# Designing a nanobody against a DUF333 protein

The target is a DUF333 domain-containing protein from Halobacteriovorax.

Target sequence: MFKMIILSTFTIFFTFDLFAKDFQIMKIYEKDKFKEVKIYKEGSGKNTVFMNDTCKKSKDCLKRRVKQKKARGLAGHPGSKACKAIGNSEYKILKMENGNQIGFCRFSDGSMISAWSLLRD

Starting nanobody, numbered sequentially along the chain: QVQLAETGGGLVQPGGARTLSCAASESSIIFPTMGWYRQAPGKPRELVAEIDRAGNTNYGDSLKGRFTISRDNAANTVNLQMNNLAPEDTALYYCNALAVVNGLGIIYWGQGTQVTVSS

Co-folded model of the target and the binder:
């Protein structure tokens, strides 16, 4: 029943497969090829956070923050500086389907969070 | 869509000077950070300099105070003055800018301008 779109009046109480996608596919360049990553969005406006599935399932991932002063003096973009300041992470640039490039922190447990969002208040 | 246009590259003698300039195509967008990166053949891309809207700067470690970054906030331009150039400064120089759009930090790169230091 997950593809019965013609039942629009009753689709609300059918399967999860009929829900609109709550993720987008981004691309990461690694080992000379692009790989696809599912990225979820939470929040709005200046509190917007992008994250992968591992981060979404973690209770601590969305609480990560870095004060802008602690990112000072590190080489690279503010997002990269924030990522380095938290530690145990690597800075990765992901590409959206529209071509926009977004910096992410990838932590050793595989969780990924948008690097700019680490600087939110 | 934002485009960054670099100018000022070319061939220069050792000990010479160059000014690189970069202009962003969207005048209505605020860019909290603008800067310059470079990539020499066979080397990873590295930070040269970055500057925020208040004029705070950060420079790459290898520059020994020879480079100066500045920006014009009204024109959305960033300039890099390079002095006392040496062969190790030969690289493709990329303009970089961060925009914040609907809470997203979006990274823009220019196509690069080549600086070649040779005798």
């Amino acid at each position: 029943m997950f593809k019965m779109i013609i039942l629009s009046t009753f689709t609300i109480f059918f399967t999860f497969d009929l829900f609109a996608k709550d993720f987008q596919i981004m691309k990461i360049y690694e080992k000379d090829k692009f790989k696809e990553v599912k990225i979820y969005k939470e929040g709005s406006g200046k509190n917007t956070v992008f994250m992968n599935d591992t981060c979404k399932k973690s209770k601590d991932c969305l609480k990560r923050r870095v004060k802008q002063k602690k990112a000072r003096g590190l080489a690279g973009h503010p997002g990269s500086k924030a990522c380095k300041a938290i530690g145990n992470s690597e800075y990765k640039i992901l590409k959206m389907e529209n071509g926009n490039q977004i910096g992410f922190c990838r932590f050793s447990d595989g969780s990924m969070i948008s690097a700019w969002s680490l600087l939110r208040d | 869509q934002v485009q960054l246009a670099e100018t000022g590259g070319g061939l220069v003698q050792p000990g010479g000077a160059r000014t690189l300039s970069c202009a962003a195509s969207e005048s209505s967008i605020i860019f909290p950070t603008m800067g310059w990166y470079r990539q020499a053949p066979g080397k990873p891309r590295e930070l040269v300099a970055e500057i925020d809207r208040a004029g705070n700067t950060n420079y790459g470690d290898s520059l020994k105070g020879r480079f100066t970054i500045s920006r014009d906030n009204a024109a959305n331009t960033v300039n890099l003055q390079m002095n006392n150039l040496a062969p190790e400064d030969t690289a493709l120089y990329y303009c970089n800018a961060l925009a914040v759009v609907n809470g997203l930090g979006i990274i823009y790169w220019g196509q690069g301008t080549q600086v070649t230091v040779s005798s």

All structures and effects on binding are computed, and none has been tested by experiment.

## Step 1: G105S

Problem: The starting binder is the first baseline, and its placement on the target is too uncertain to assign contacts. What does G105S, in its CDR3 loop, do?

Solution: The substitution is predicted to impair binding and is dropped. Placement remains uncertain, so contacts cannot explain why.

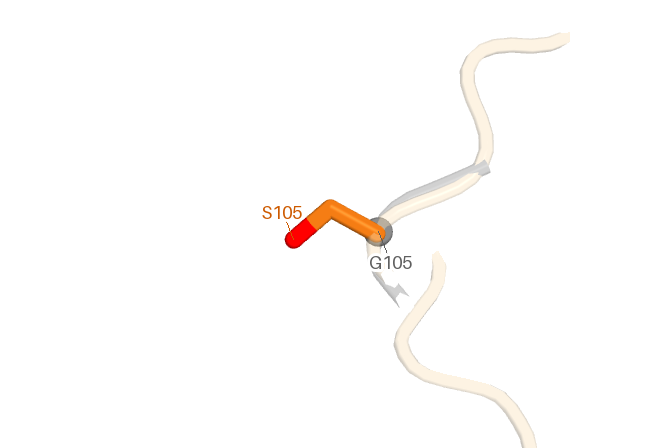
Binder G105S, with the old residue gray and the new one orange; target residues, blue in other close-ups, are too distant to draw. Here and below, any dashes link polar atoms that lie close in one sampled model; the text follows the consensus of the predictions, so the two can differ.

## Step 2: I107A

Problem: Binder I107, also in CDR3, has no established partner. What happens when I107A trims it to a methyl group?

Solution: Predicted affinity decreases, so isoleucine stays. Lost hydrophobic surface may matter, but there is no reliable complex to check.

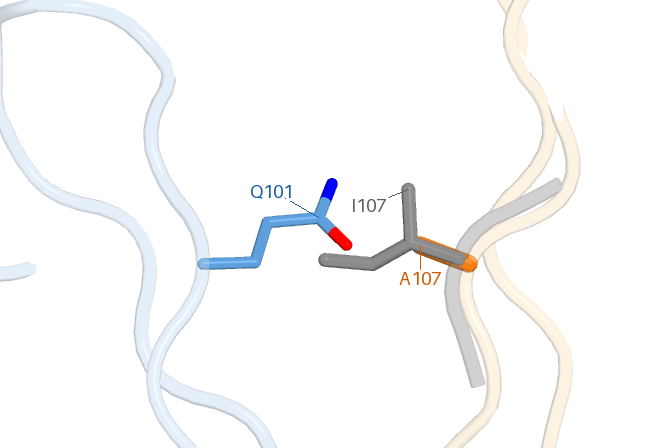
Binder I107A beside target Q101.

## Step 3: N102Q and L104F

Problem: In CDR3, N102Q lengthens an amide and L104F introduces a ring, both at positions with unknown contacts. How does the pair fare?

Solution: Predicted affinity is about the same, and the binding geometry is still unresolved. Neither substitution is kept.

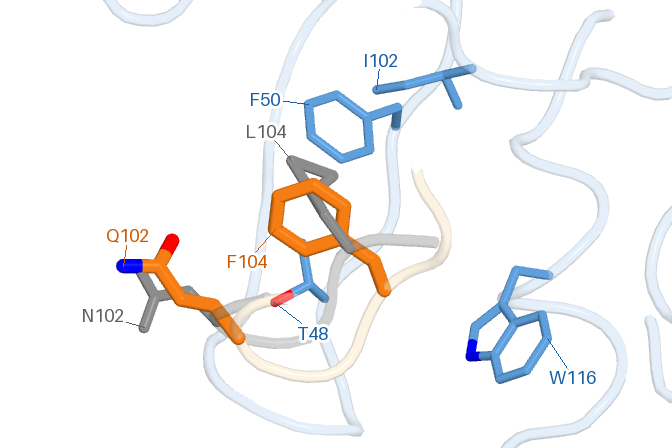
Binder N102Q and L104F with target T48, F50, I102 and W116.

## Step 4: G105S and I106V

Problem: G105S now comes with I106V, which shortens its CDR3 neighbor. Neither original residue has defined contacts. What follows?

Solution: The pair is computed to be unfavorable and is discarded. No dependable placement emerges, and since G105S is unfavorable alone, valine's role is unclear.

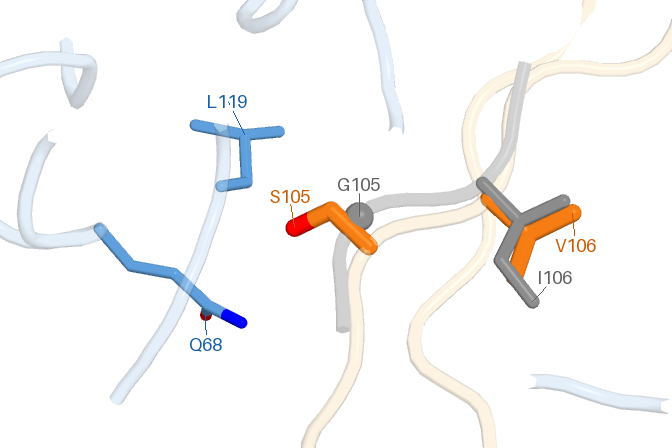
Binder G105S and I106V with target Q68 and L119.

## Step 5: D52N

Problem: Binder D52 lies in CDR2, its partners undetermined. D52N removes its charge while preserving its size. Does that matter?

Solution: Predicted affinity increases greatly, and this becomes the baseline. The binder now adopts a defined position, with N52 grazing target R72, L74 and A75. A neutral amide probably costs less to remove from water than a carboxylate, and it can donate a hydrogen bond to this loop's backbone.

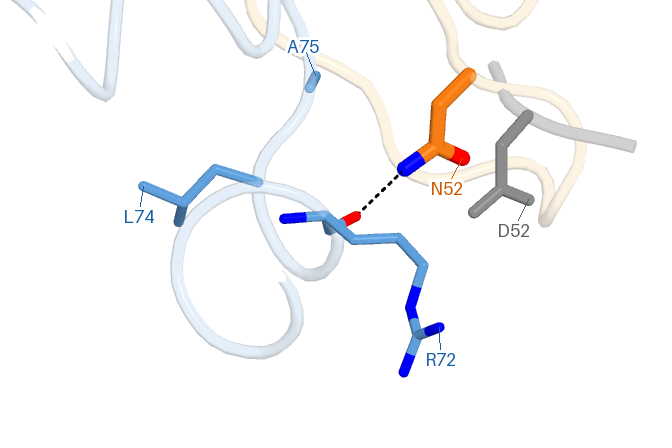
Binder D52N with target R72, L74 and A75.

## Step 6: I106N

Problem: In CDR3, I106 rests against target N100 and I102. What comes of making it polar with I106N?

Solution: The substitution is predicted to impair binding severely and is rejected. The complex loses its defined arrangement, suggesting that this target strand favors a nonpolar neighbor.

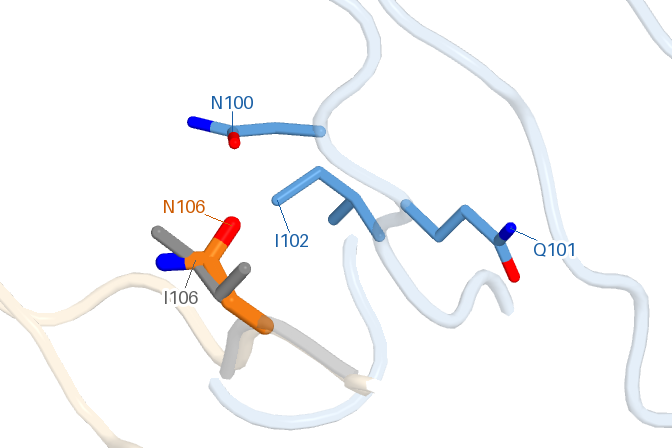
Binder I106N with target N100, Q101 and I102.

## Step 7: L98Y

Problem: Binder L98, in CDR3, contacts target H77 and W116. How does the larger aromatic side chain of L98Y compare?

Solution: It is predicted to improve binding and joins the baseline. Y98 keeps target H77 and trades W116 for P78. Its flat ring plausibly suits the histidine and proline rings better than branched leucine does.

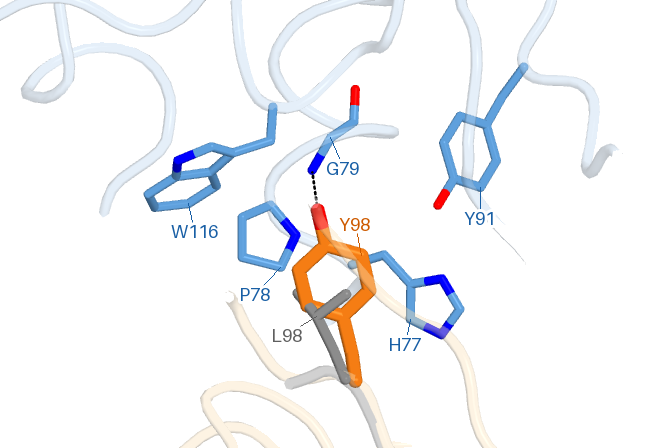
Binder L98Y with target H77, P78, Y91 and W116.

## Step 8: G105F

Problem: G105 in CDR3 only skims target Q101, I102, G103 and W116. What happens when G105F adds a phenyl ring?

Solution: Predicted affinity decreases sharply, and glycine stays. The binder can no longer be placed reliably. Since even serine is unfavorable here, the loop may need glycine's small size or backbone freedom.

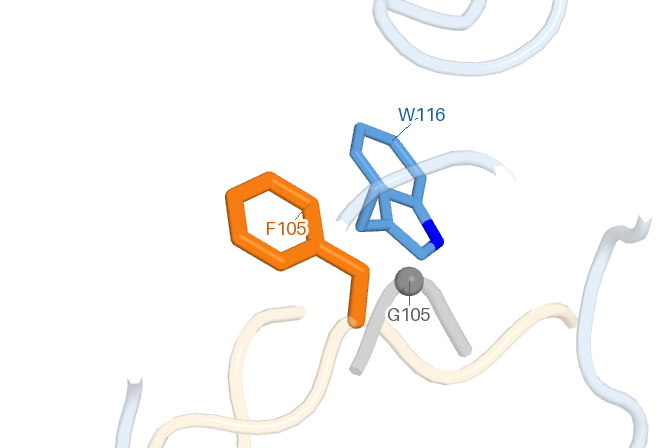
Binder G105F beside target W116.

## Step 9: V100M and L104I

Problem: In CDR3, V100 touches target W116, while L104 touches target T48, F50 and I102. V100M lengthens one side chain and L104I moves the other's branch. What is the combined effect?

Solution: The pair is computed to be favorable, and both enter the baseline. Binder M100 retains target W116, while I104 keeps only target F50. Binder I107 takes over from I106 against target I102. The hydrophobic surfaces may now fit more closely, but neither substitution can be credited alone.

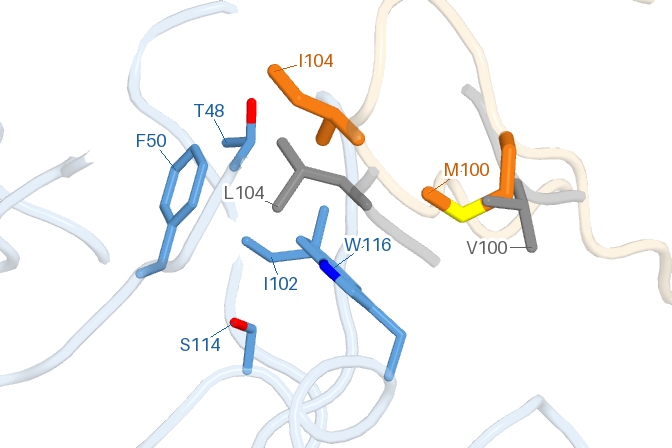
Binder V100M and L104I with target T48, F50, I102 and W116.

## Step 10: A54D

Problem: A54 in CDR2 has no persistent contact with the target. How does adding a negative charge through A54D play out?

Solution: Predicted affinity hardly moves, so alanine remains. D54 also finds no lasting partner, probably facing solvent. Binder T33 loses contact with target H77, and binder N52 with target A75, at no evident cost.

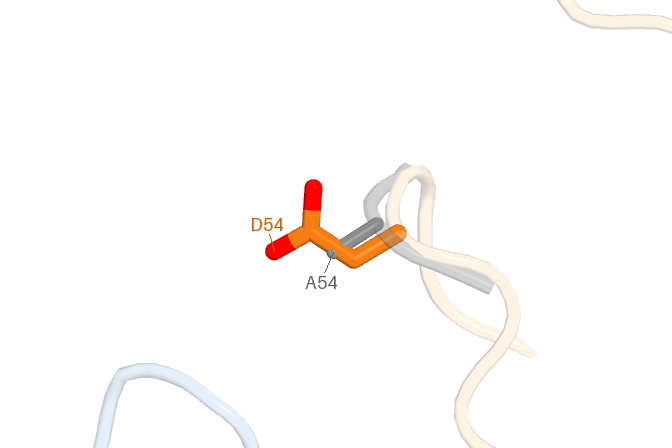
Binder A54D, with no target residue near enough to draw.

## Step 11: T33H

Problem: T33 in CDR1 lies against target G76 and H77 and hydrogen-bonds to the G76 backbone. What does T33H do?

Solution: Predicted binding is essentially unchanged, and the baseline stands. H33 touches the same residues but moves its hydrogen bond to target H77. Binder E50 gains a salt bridge with target K81, and binder N56 a hydrogen bond to the target G73 backbone. These gains may just offset the lost bond to G76.

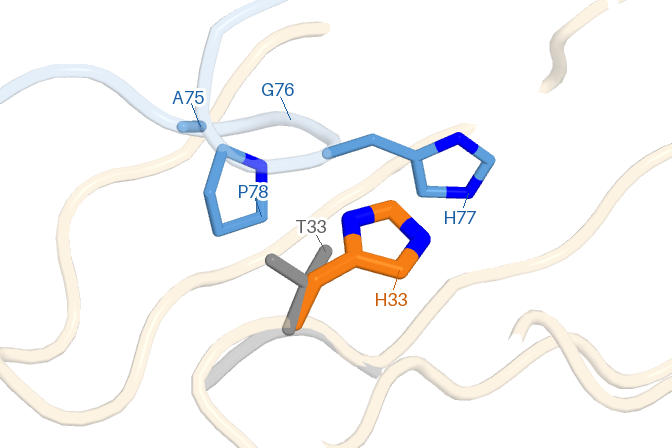
Binder T33H with target A75, G76, H77 and P78.

## Step 12: I107S

Problem: I107 in CDR3 nestles among target H77, I93, Q101 and I102, and shares a backbone-to-backbone hydrogen bond with Q101. What follows from the small, polar side chain of I107S?

Solution: The change is computed to be highly unfavorable and is dropped. Placement becomes uncertain. Serine has the same backbone, so the loss probably reflects missing hydrophobic bulk, consistent with the earlier alanine result.

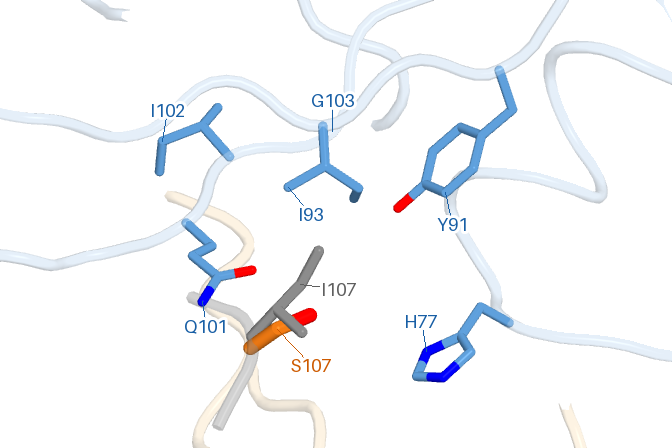
Binder I107S with target H77, I93, Q101 and I102.

## Step 13: N52R

Problem: N52 in CDR2 now hydrogen-bonds to the backbone of target L74 and touches A75. How does N52R, with its long, positive side chain, fare?

Solution: Predicted affinity decreases steeply, so asparagine stays. R52 preserves both interactions, but binder T33 loses target H77, and binder E50 swaps its packing against target G76 for a hydrogen bond to that backbone. Arginine may disturb its neighbors; taken with the aspartate result, this suggests a compact, neutral residue fits best.

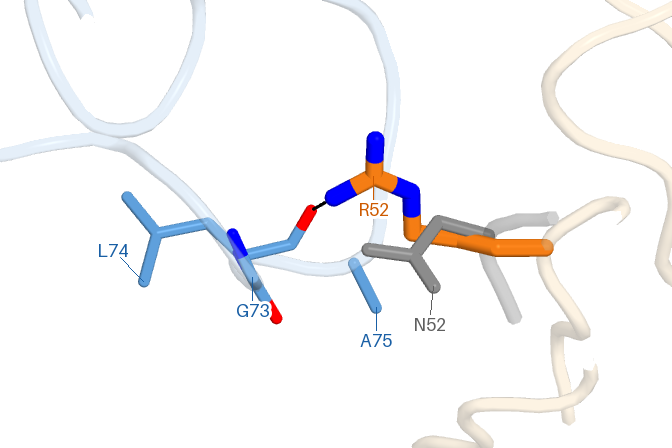
Binder N52R with target G73, L74 and A75.

## Step 14: Y98E

Problem: Y98 in CDR3 leans on target H77 and P78. What happens when Y98E exchanges the ring for a carboxylate?

Solution: The substitution is predicted to impair binding greatly and is not kept. E98 contacts and hydrogen-bonds to target H77 and W116, while binder P32 picks up target P78. Binder N52 loses target A75, and binder I107 loses H77. The new bonds apparently cannot repay losing the ring and partly burying a charge.

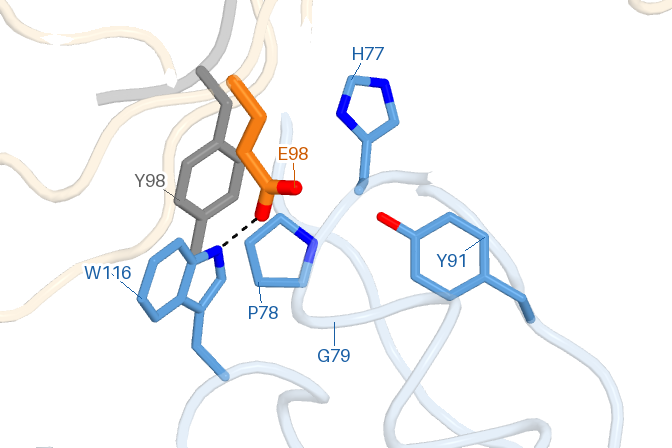
Binder Y98E with target H77, P78, Y91 and W116.

## Step 15: G105F and I106V

Problem: In CDR3, G105 brushes target Q101, I102, G103 and W116, and I106 touches target N100. What results from enlarging one with G105F and shrinking the other with I106V?

Solution: The combination is computed to be strongly unfavorable, leaving the baseline in place. The complex is no longer well defined. G105F behaves similarly alone, so it could account for the loss.

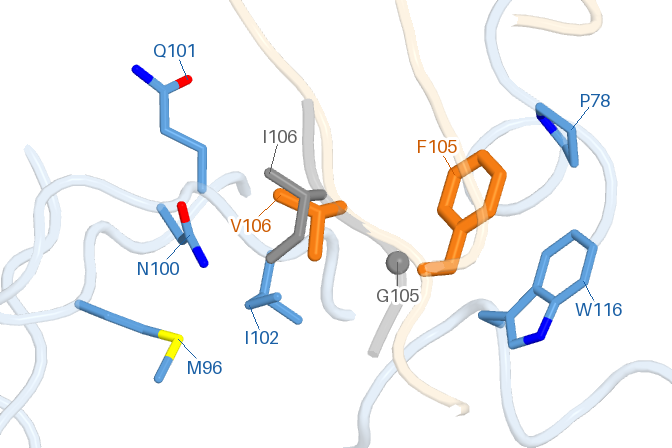
Binder G105F and I106V with target N100, Q101, I102 and W116.

## Step 16: T33D

Problem: T33 in CDR1 still contacts target G76 and H77, with a hydrogen bond to the G76 backbone. How does the short, acidic side chain of T33D compare?

Solution: Predicted affinity increases, and D33 joins the baseline. It preserves those contacts, while binder E50 forms a salt bridge with target K81 and binder N56 bonds to the target G73 backbone. T33H brings the same additions without benefit, so aspartate's advantage may lie in also retaining the G76 bond.

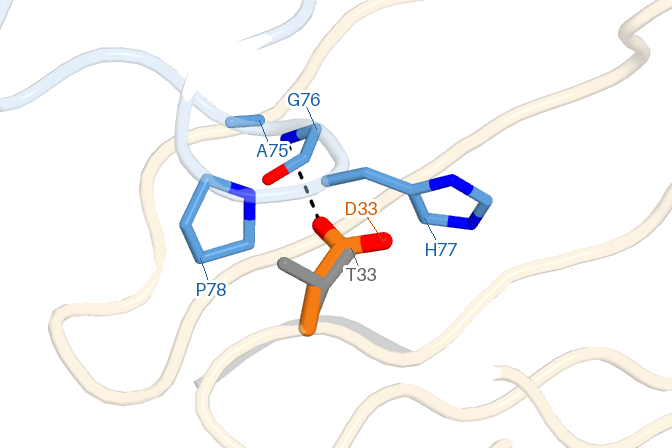
Binder T33D with target A75, G76, H77 and P78.

## Step 17: D33I

Problem: Binder D33 touches target G76 and H77 and bonds to the G76 backbone. What does the nonpolar substitution D33I do in this CDR1 position?

Solution: It is predicted to impair binding, so aspartate remains. I33 contacts target A75, G76 and H77, but its side chain cannot hydrogen-bond. Binder E50 loses its salt bridge, and binder N52 loses target A75. Extra nonpolar contact seems a poor exchange for those interactions.

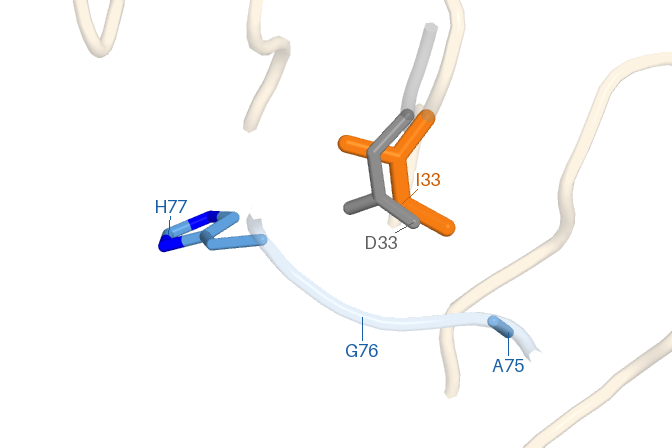
Binder D33I with target A75, G76 and H77.

## Step 18: Y98Q

Problem: Y98Q puts a neutral amide in place of the CDR3 ring that meets target H77 and P78. What is the effect?

Solution: Predicted affinity decreases by a wide margin, and tyrosine is retained. Q98 touches target H77 and W116 but not P78. Binder I104 gains target I102, while binder E50 loses its salt bridge. With glutamine and glutamate both unfavorable, the missing ring is a likelier cause than charge alone.

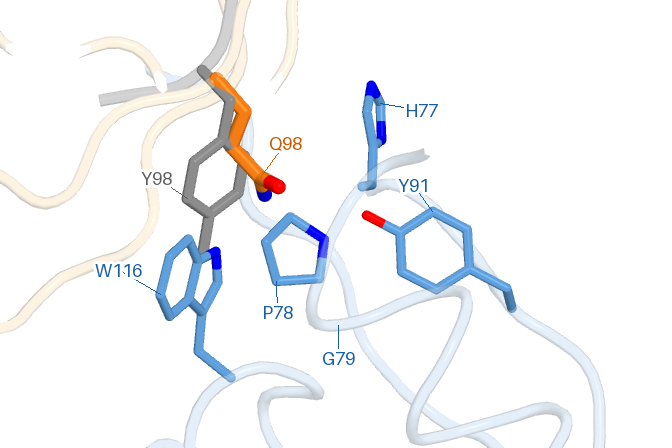
Binder Y98Q with target H77, P78, Y91 and W116.

## Step 19: N96L

Problem: N96 in CDR3 hydrogen-bonds to target H77. What happens when N96L supplies a hydrocarbon of similar shape?

Solution: The substitution is computed to be very unfavorable and is discarded. L96 touches target H77 without the bond. Binder D33 loses its bond and contact with target G76 and meets P78; binder E50 leaves target A75 and bonds to the G76 and H77 backbones. The amide probably helps align this polar network.

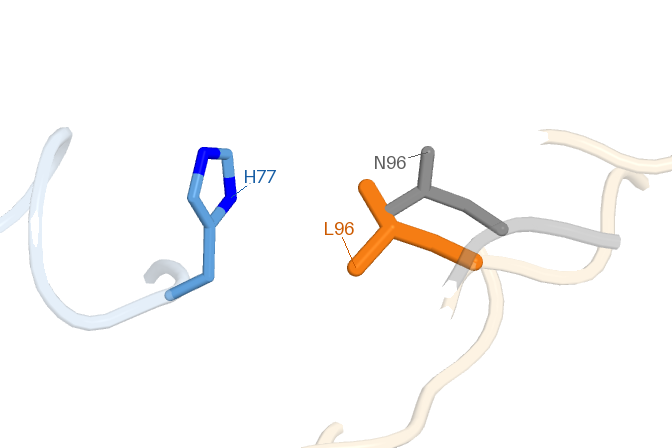
Binder N96L beside target H77.

## The resulting design

The best design is the baseline from step 16, carrying T33D, D52N, L98Y, V100M and L104I. Its predicted affinity is far above that of the start, and its interface is modeled with confidence.

Final sequence: QVQLAETGGGLVQPGGARTLSCAASESSIIFPDMGWYRQAPGKPRELVAEINRAGNTNYGDSLKGRFTISRDNAANTVNLQMNNLAPEDTALYYCNAYAMVNGIGIIYWGQGTQVTVSS

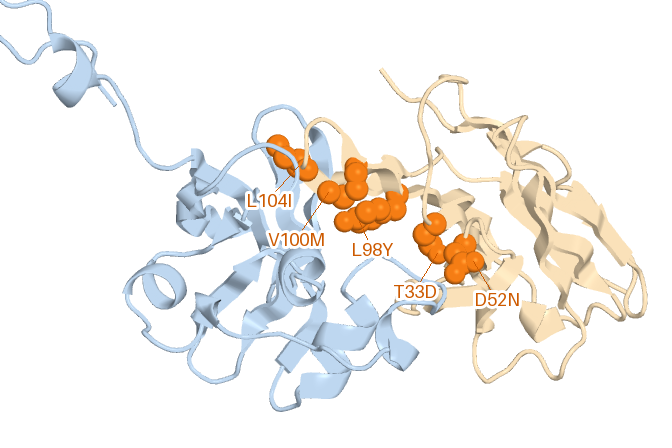
The whole final complex, with the target pale blue, the binder pale orange and the side chains that differ from the start as orange spheres.

## What this target wants from a binder

Along the target loop from G73 to P78, the predictions favor compact polar side chains beside an aromatic ring. Binder D33 bonds to the target G76 backbone, neutral N52 sits against target A75, N96 bonds to target H77, and Y98 covers target H77 and P78. Binder N56 adds a bond to the target G73 backbone, and E50 a salt bridge with target K81.

Further along CDR3, the predictions favor hydrophobic side chains. Binder I107 fits among target H77, I93, Q101 and I102, with Q101 also hydrogen-bonded to the I107 backbone and to binder framework residue W109. Binder M100, I104 and I106 meet target W116, F50 and N100, respectively.

On the binder, the predictions argue against replacing G105, placing aspartate or arginine at 52, exchanging the ring at 98 for a flexible polar chain, making 33 or 96 nonpolar, making 106 polar, or shrinking 107.